# An antibody Fv against a DUF1844 domain-containing protein

Our target is a DUF1844 domain-containing protein from unclassified Candidatus Omnitrophota.

Target sequence: MEASFSLFITGLMMEALLSLGELEHPVTHKKESNFQHAKLLIDTLEMLHKKTRNNLSKDEEEALNSVLYDLRMRFVSKVSEGDNK

Starting Fv, numbered sequentially along each chain: VH: DVQLQESGPSLVKPSQTLSLTCSVTGDTENLYLVSWIRKFPGNRLEYMGYVFDSGGAYYNPSLKSRISITRDTSKNQYYLDLNSVTTEDTATYYCANGELEYWGQGTLVTVSA VL: DIVLTQSPATLSVTPGNSVSLSCRASQSVGKNLHWYQQKSHESPRLLIKAASKLESGIPSRFSGSGSGTDFTLSINSVETEDFGMYFCQQSGKPPQTFGGGTKLEIK

Here is the predicted structure of the unmutated complex.
């Protein structure tokens, strides 16, 4: 396994999905949410997007855009569920 | 609950930039994303894009070269700029929250010489 | 882009009868399909999210079903305030897209 931008982004995405309660924690086997942490991970990916502007391959750019879109949509949905009884 | 309201010109000339403002009031603490949607004559709806809390935006590829969506969190205002408009951009423009649950009342923008 | 095809384009119904509206997606959207009502001169109103979840404040005569590519909005015992346009919308794959709508009108 070699280090790559795509692997790094995938790692952050998985951590965000865990924090959104979308995935069971591999140790506890429970879905738990920490929306503040999820938001931080999403904002970190956005910061990386800005810092890597014009330095990503087409595949890397598409992957990062897809991850950000998916996580933002999930975040909004999960926060709304908490507000809707 | 949140209330959204669109404002801006109702008439824009071809080749100009259409600029609209979405003003948001109410419980904005959990408003993380504002979307812009337009409805053309003939009942066709088009999702234009969004801006997220951190300032990151998503744009429909059909509009990507012409559209900009931004925000000013200190004013609870969200902005749509659409460059180089034509008569085909005549539509009612809406802002909405991220799950498209709360919508503004809409503002009709006519593009005409 | 995912194309959402709604049928029928127009549906005439006598109040008190039940109807079903169809939305077919050109690709699977999972359960990321949402239903809206829009009456003349009003903003769209979210009825059903995630294929089958009834939105707060929406009458129980509305229900949704389906997943993947085929979705149905059902209205049991249509009331006069139900006439208007109905749109489906998908959020499963960007860009988000809307169907062309079904007009529900009095027979």
């Amino acid at each position: 396994m070699e280090a790559s931008f795509s692997l790094f982004i995938t790692g952050l995405m998985m951590e965000a999905l865990l924090s959104l309660g979308e995935l069971e924690h591999p140790v506890t086997h429970k879905k738990e949410s920490n929306f503040q942490h999820a938001k931080l991970l999403i904002d970190t990916l956005e910061m990386l997007h800005k810092k890597t502007r014009n330095n990503l391959s087409k595949d890397e750019e598409e992957a990062l855009n897809s991850v950000l879109y998916d996580l933002r949509m999930r975040f909004v949905s999960k926060v709304s569920e908490g507000d809707n009884k | 609950d949140v209330q959204l309201q669109e404002s801006g010109p109702s008439l824009v000339k071809p080749s100009q930039t259409l600029s609209l403002t979405c003003s948001v009031t109410g419980d904005t603490e959990n408003l993380y994303l504002v979307s812009w949607i337009r409805k053309f004559p003939g009942n066709r709806l088009e999702y234009m894009g969004y801006v997220f809390d951190s300032g990151g935006a998503y744009y429909n590829p059909s509009l990507k070269s012409r559209i900009s969506i931004t925000r000013d969190t200190s004013k609870n205002q969200y902005y749509l700029d659409l460059n180089s408009v034509t008569t085909e951009d005549t539509a009612t423009y809406y802002c909405a929250n991220g799950e498209l649950e709360y919508w503004g009342q809409g503002t009709l923008v006519t593009v005409s010489a | 882009d995912i194309v959402l095809t709604q049928s029928p384009a127009t549906l005439s119904v006598t109040p008190g009868n039940s109807v079903s509206l169809s939305c077919r997606a050109s690709q699977s959207v999972g359960k990321n399909l949402h239903w809206y009502q829009q009456k003349s001169h009003e903003s769209p109103r979210l009825l059903i999210k995630a294929a089958s979840k009834l939105e707060s404040g929406i009458p129980s005569r509305f229900s949704g079903s389906g997943s993947g590519t085929d979705f149905t909005l059902s209205i049991n015992s249509v009331e006069t305030e139900d006439f208007g346009m109905y749109f489906c919308q998908q959020s499963g794959k960007p860009p988000q897209t809307f169907g062309g709508g079904t007009k529900l009108e009095i027979k």

Every structure and binding effect we discuss comes from computation, not from measurement.

## The heavy-chain loops and the target's helices

We begin with heavy-chain F52L/S54D, which is far inferior to the starting design by the score. Heavy-chain Phe52 lies against target Lys39, Ile42, Arg72 and Phe75, while Ser54 grazes Asp43, Glu46 and Lys50. The variant cannot be placed reliably. Leucine may cover too little surface, and aspartate may repel the two acids. The start remains our baseline.

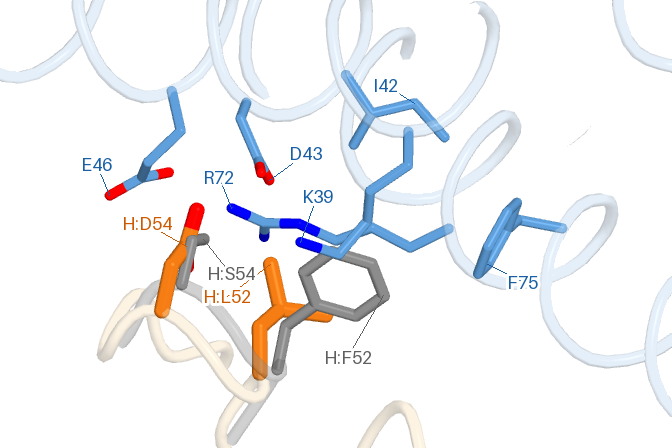
Heavy-chain F52L/S54D laid onto the earlier pose, with old side chains gray, new ones orange, and target residues, including Ile42, Asp43 and Phe75, blue. Dashes in these pictures mark polar contacts in a single prediction; the text follows the consensus of the predictions, so the two can differ.

Heavy-chain Y32W/L33E/G98I also scores as far inferior, with no dependable pose. In the baseline, heavy-chain Tyr32 meets target Lys39, Phe75 and Val79, Leu33 meets Met73 and Val76, and Gly98 brushes Val76. A charge facing this largely nonpolar patch is one suspect, and added bulk is another.

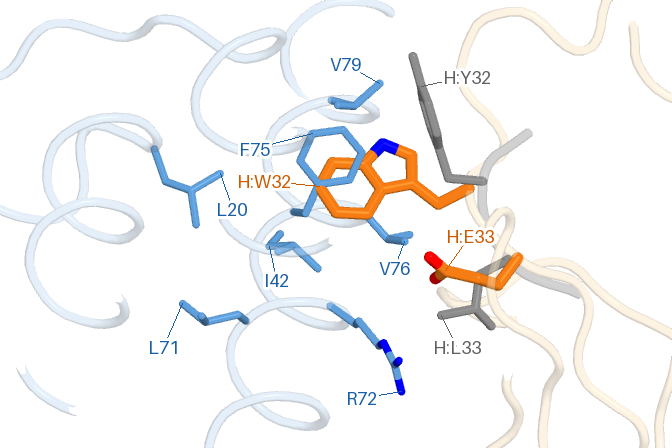
Heavy-chain Y32W/L33E laid onto the earlier pose, near target Phe75, Val76 and Val79.

Heavy-chain F52W with light-chain S91D is superior by the score and becomes the baseline. Tryptophan keeps all of the phenylalanine's partners and adds a hydrogen bond to target Asp43, something its ring NH makes possible. Light-chain Asp91 grazes target Tyr69, where serine had no steady contact, and heavy-chain Leu33 slips off Met73. The new bond is a plausible cause, though neither substitution is tested alone.

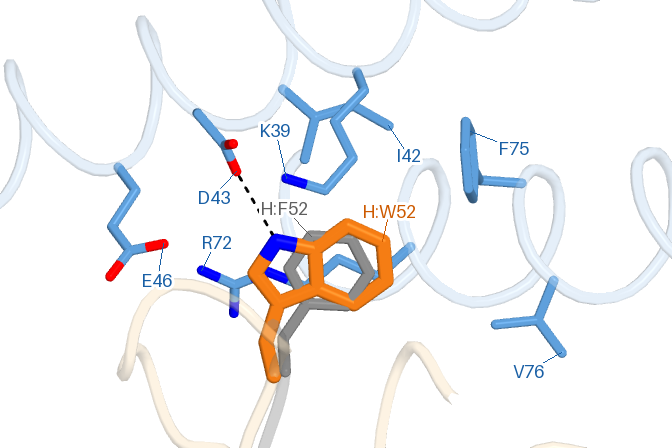
Heavy-chain F52W among target Lys39, Ile42, Asp43, Arg72 and Phe75.

With heavy-chain Y32I/E99D, the score marks the design inferior, and we keep the baseline. Isoleucine holds target Phe75 but loses Lys39. Aspartate, one carbon shorter than glutamate, gives up packing on Val76 and a hydrogen bond to Ser80, which bonds to light-chain Lys49 instead. Both new side chains seem to lack reach.

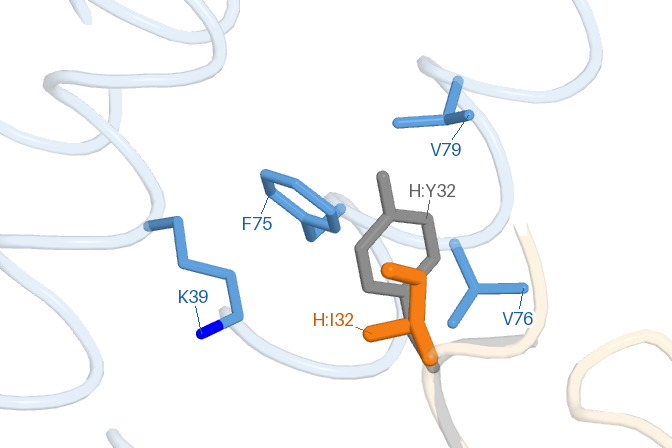
Heavy-chain Y32I beside target Lys39, Phe75 and Val79.

Heavy-chain S54T/E99L scores as superior, so we carry both substitutions forward. Leucine forfeits the bond to target Ser80 but rests against Val76 and Ser77, suggesting that nonpolar coverage serves better here. Threonine keeps serine's hydrogen bond to Glu46 and drops the one to Asp43. Heavy-chain Asp53 stops packing against target Lys39 and sits near the like-charged Asp43, apparently a tolerable cost.

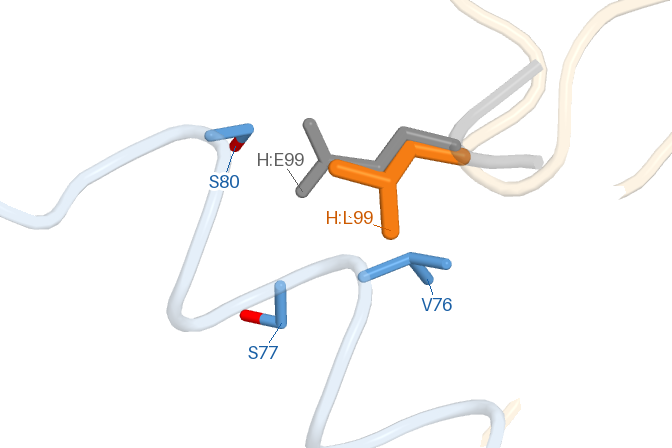
Heavy-chain E99L facing target Val76, Ser77 and Ser80.

## Around target Phe75, Glu46 and Tyr69

Heavy-chain Y32V/Y58R is about level with the baseline, which stays. Valine retains target Phe75 and loses Lys39. Arginine trades tyrosine's contact with Tyr69 for a salt bridge to Glu46 and a hydrogen bond to Asn65, but approaches the positive Arg72. Heavy-chain Tyr50 and Thr54 also gain hydrogen bonds, so gains and losses may cancel.

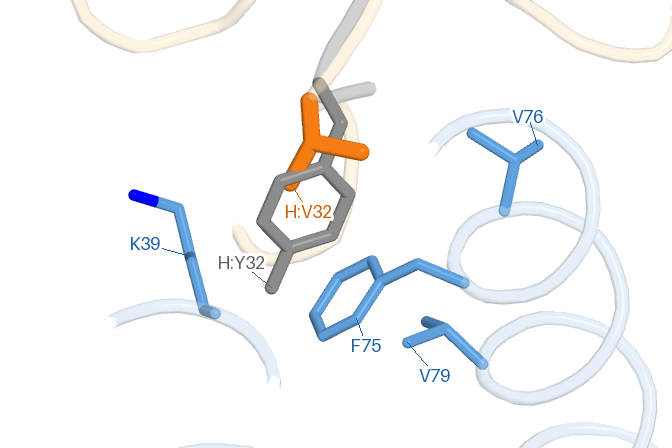
Heavy-chain Y32V near target Lys39, Phe75 and Val76.

Pairing heavy-chain Y32L with light-chain P94S gives an inferior design by the score, and we set it aside. Leucine touches target Phe75 and Val76 but misses Lys39. Serine still meets Tyr69, though it lacks proline's nonpolar ring and rigidity. Since the valine design lost Lys39 and held level, that loss may not be the whole explanation.

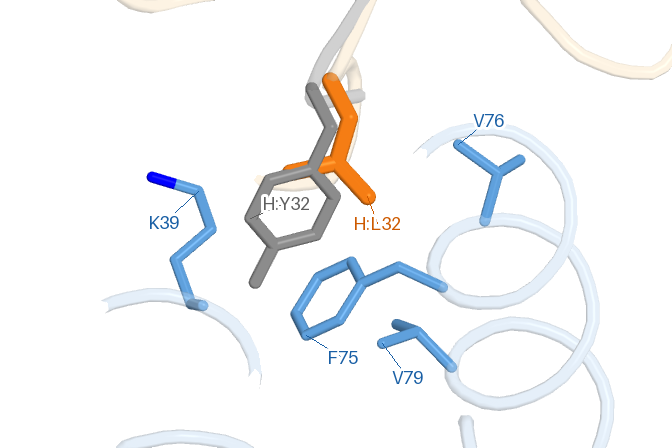
Heavy-chain Y32L with target Lys39, Phe75, Val76 and Val79.

Heavy-chain Y32T/G56L with light-chain K49P comes out far inferior, and we drop it. No reliable pose emerges. The substitutions remove the ring against target Lys39 and Phe75, enlarge a glycine whose backbone bonds to Glu46, and put proline at a framework position with no steady target contact. Any of these could be responsible, the proline perhaps by distorting the backbone.

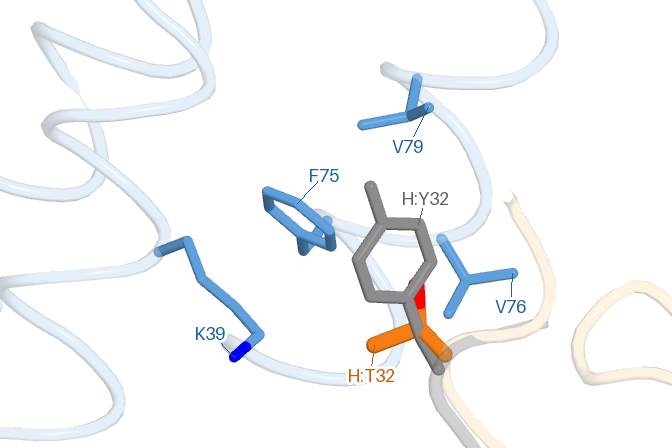
Heavy-chain Y32T beside target Lys39, Phe75 and Val79.

For heavy-chain W52P/G55N, the score is far inferior, leaving the baseline in place. Of tryptophan's partners, proline keeps only target Arg72, and the hydrogen bond from this position to Asp43 disappears. Asparagine merely skims Glu46, Lys50 and Arg72, where glycine skimmed Glu46. Together with the leucine design, this suggests that heavy-chain position 52 needs a large aromatic ring.

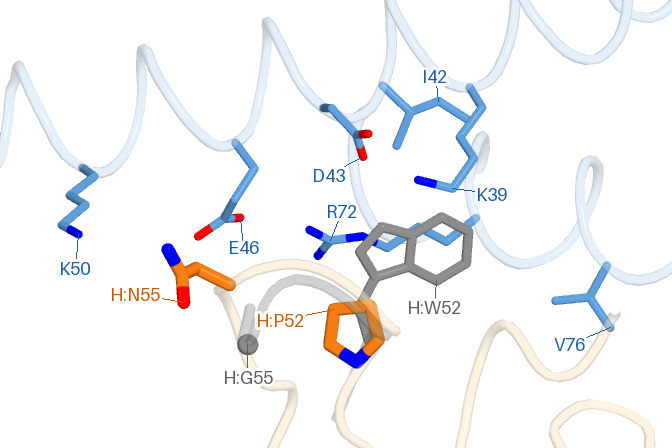
Heavy-chain W52P/G55N near target Lys39, Ile42, Asp43, Glu46 and Arg72.

Heavy-chain Y50F/Y58F leaves the score essentially unchanged and is not adopted. Both rings still meet target Tyr69, and heavy-chain Phe50 keeps Arg72. It loses Met73, which light-chain Asp91 picks up, and heavy-chain Thr54 and Gly56 lose their bonds to Glu46. The two hydroxyls appear dispensable in this setting.

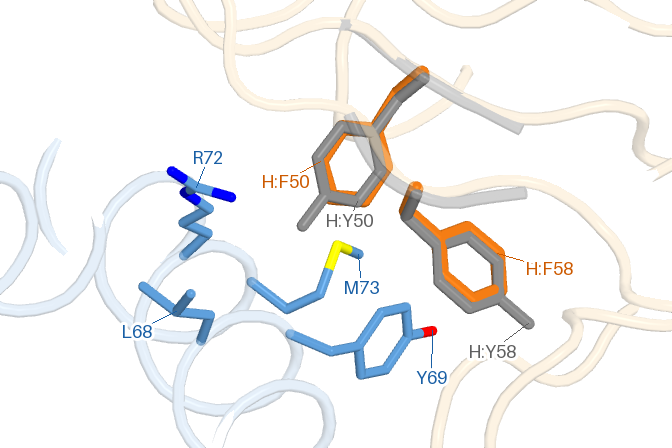
Heavy-chain Y50F/Y58F against target Leu68, Tyr69, Arg72 and Met73.

Heavy-chain L33M with light-chain K93T/P94F proves superior by the score and becomes the baseline. Methionine contacts target Met73 but leaves Val76, which heavy-chain Trp52 now reaches. Phenylalanine replaces proline against Tyr69, and threonine brushes that ring, where lysine had no steady contact. Heavy-chain Tyr50 gains a hydrogen bond to Arg72, and Thr54 settles against Asp43. The fit may improve as a whole, and we cannot credit one substitution.

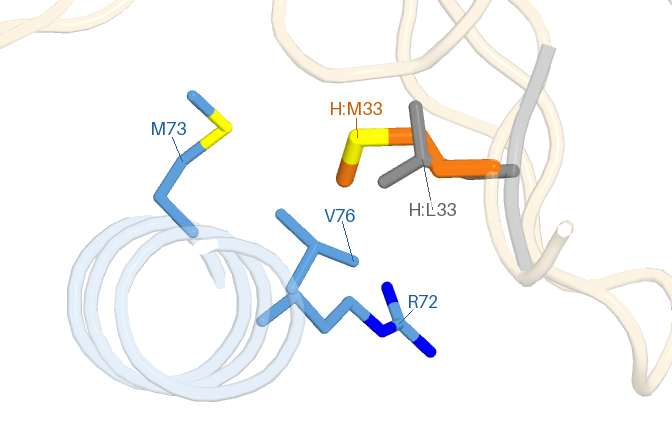
Heavy-chain L33M near target Arg72, Met73 and Val76.

## CDR-H2 and the target's charged residues

By the score, heavy-chain Y50I/G56S is inferior, so we discard it. Tyrosine lay against target Tyr69 and Arg72 and hydrogen-bonded to the latter, whereas isoleucine makes no lasting contact. Serine loses glycine's backbone bond to Glu46, and heavy-chain Trp52 lets go of Ile42 and Val76. Because phenylalanine was tolerated at heavy-chain position 50, the ring is probably what counts there.

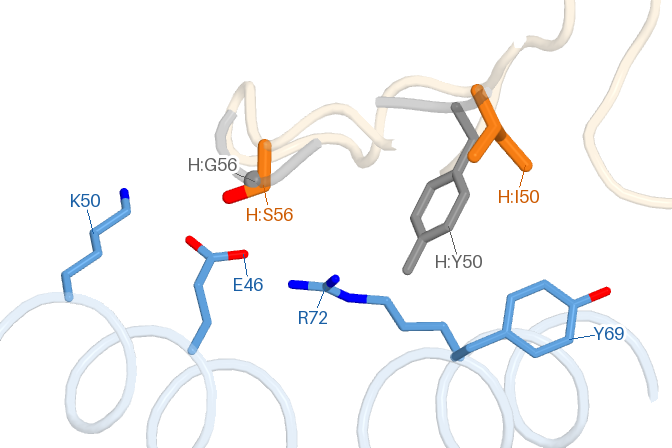
Heavy-chain Y50I/G56S facing target Glu46, Lys50, Tyr69 and Arg72.

Heavy-chain D53E with light-chain T93W scores about even, and the baseline stands. Glutamate preserves the salt bridge to target Lys39 and adds packing there, but remains near the negative Asp43. Tryptophan, like threonine, only grazes Tyr69, so its extra surface seems largely unused.

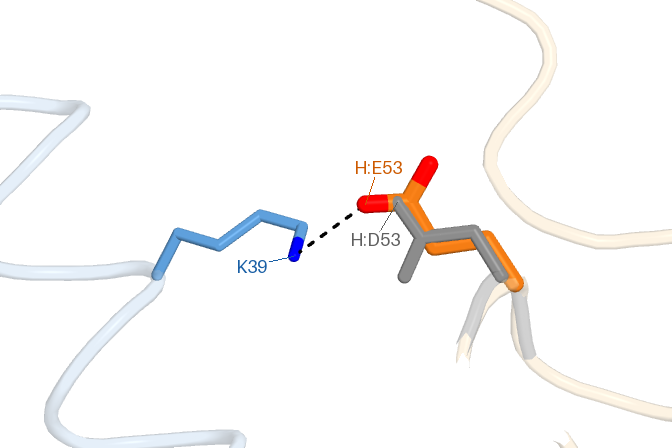
Heavy-chain D53E beside target Lys39.

Heavy-chain G56K/G98V yields an inferior score and is not kept. Lysine replaces the backbone bond to target Glu46 with packing, forms no salt bridge, and approaches the like-charged Arg53. Valine presses on Met73 and Val76, where glycine only brushed Met73. Meanwhile heavy-chain Met33, Tyr50 and Trp52 each lose a packing partner, hinting that the added bulk displaces neighbours.

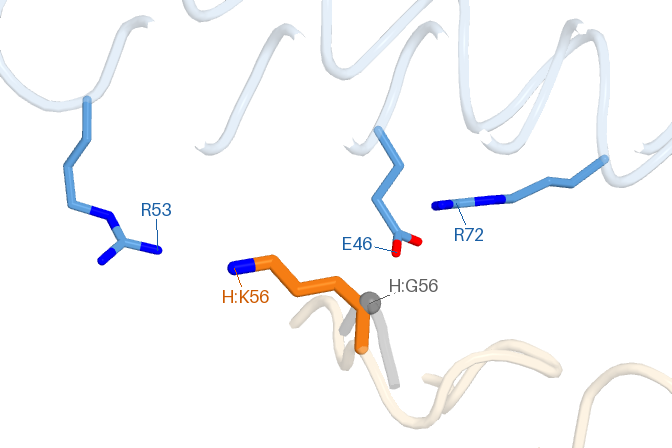
Heavy-chain G56K among target Glu46, Arg53 and Arg72.

Heavy-chain D53S/Y58L/G98S is neither superior nor inferior by the score, so the baseline holds. Heavy-chain Ser53 swaps the salt bridge to target Lys39 for a hydrogen bond and removes the like charge beside Asp43, possibly an even trade. Leucine meets Asn65, as tyrosine does in this baseline. Heavy-chain Ser98 reaches Val76, while Asn30 loses Val79 and Trp52 loses Ile42.

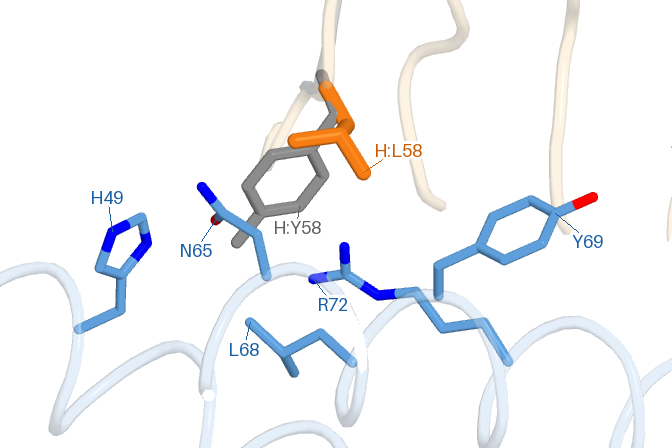
Heavy-chain Y58L near target Asn65, Leu68 and Tyr69.

## The whole interface

Our best design carries heavy-chain L33M/F52W/S54T/E99L and light-chain S91D/K93T/P94F. By the score it is far superior to the start, and its interface is predicted with confidence.

Final sequence: VH: DVQLQESGPSLVKPSQTLSLTCSVTGDTENLYMVSWIRKFPGNRLEYMGYVWDTGGAYYNPSLKSRISITRDTSKNQYYLDLNSVTTEDTATYYCANGLLEYWGQGTLVTVSA VL: DIVLTQSPATLSVTPGNSVSLSCRASQSVGKNLHWYQQKSHESPRLLIKAASKLESGIPSRFSGSGSGTDFTLSINSVETEDFGMYFCQQDGTFPQTFGGGTKLEIK

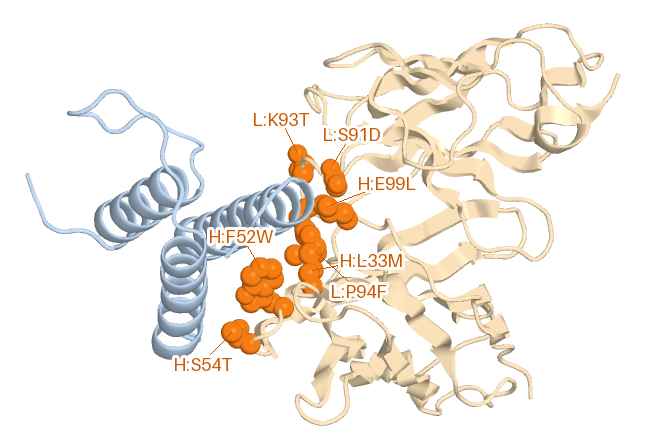
The whole final complex, with the target pale blue, the binder pale orange, and side chains that differ from the start as orange spheres.

So what does this target want? The predictions favor a large aromatic at heavy-chain position 52, with tryptophan spanning target Lys39, Ile42, Arg72, Phe75 and Val76 and bonding to Asp43. They favor a ring at heavy-chain position 50, against Tyr69 and Arg72, and no design improves by replacing heavy-chain Tyr32. Nonpolar heavy-chain Met33 and Leu99 suit target Met73 and Val76. Light-chain Asp91, Phe94 and Gln96 gather around Tyr69.

Along the charged edge, the predictions favor a polar partner for target Lys39 at heavy-chain position 53, and a small hydroxyl-bearing residue at 54 and glycine at 56 for Glu46. Heavy-chain position 58 and light-chain position 93 look permissive.

Since the substitutions come in groups, the cautions are inferences. On the heavy chain, the predictions argue against removing the rings at 50 and 52, placing acids at 33 or 54, and crowding positions 56 and 98 with bulky side chains.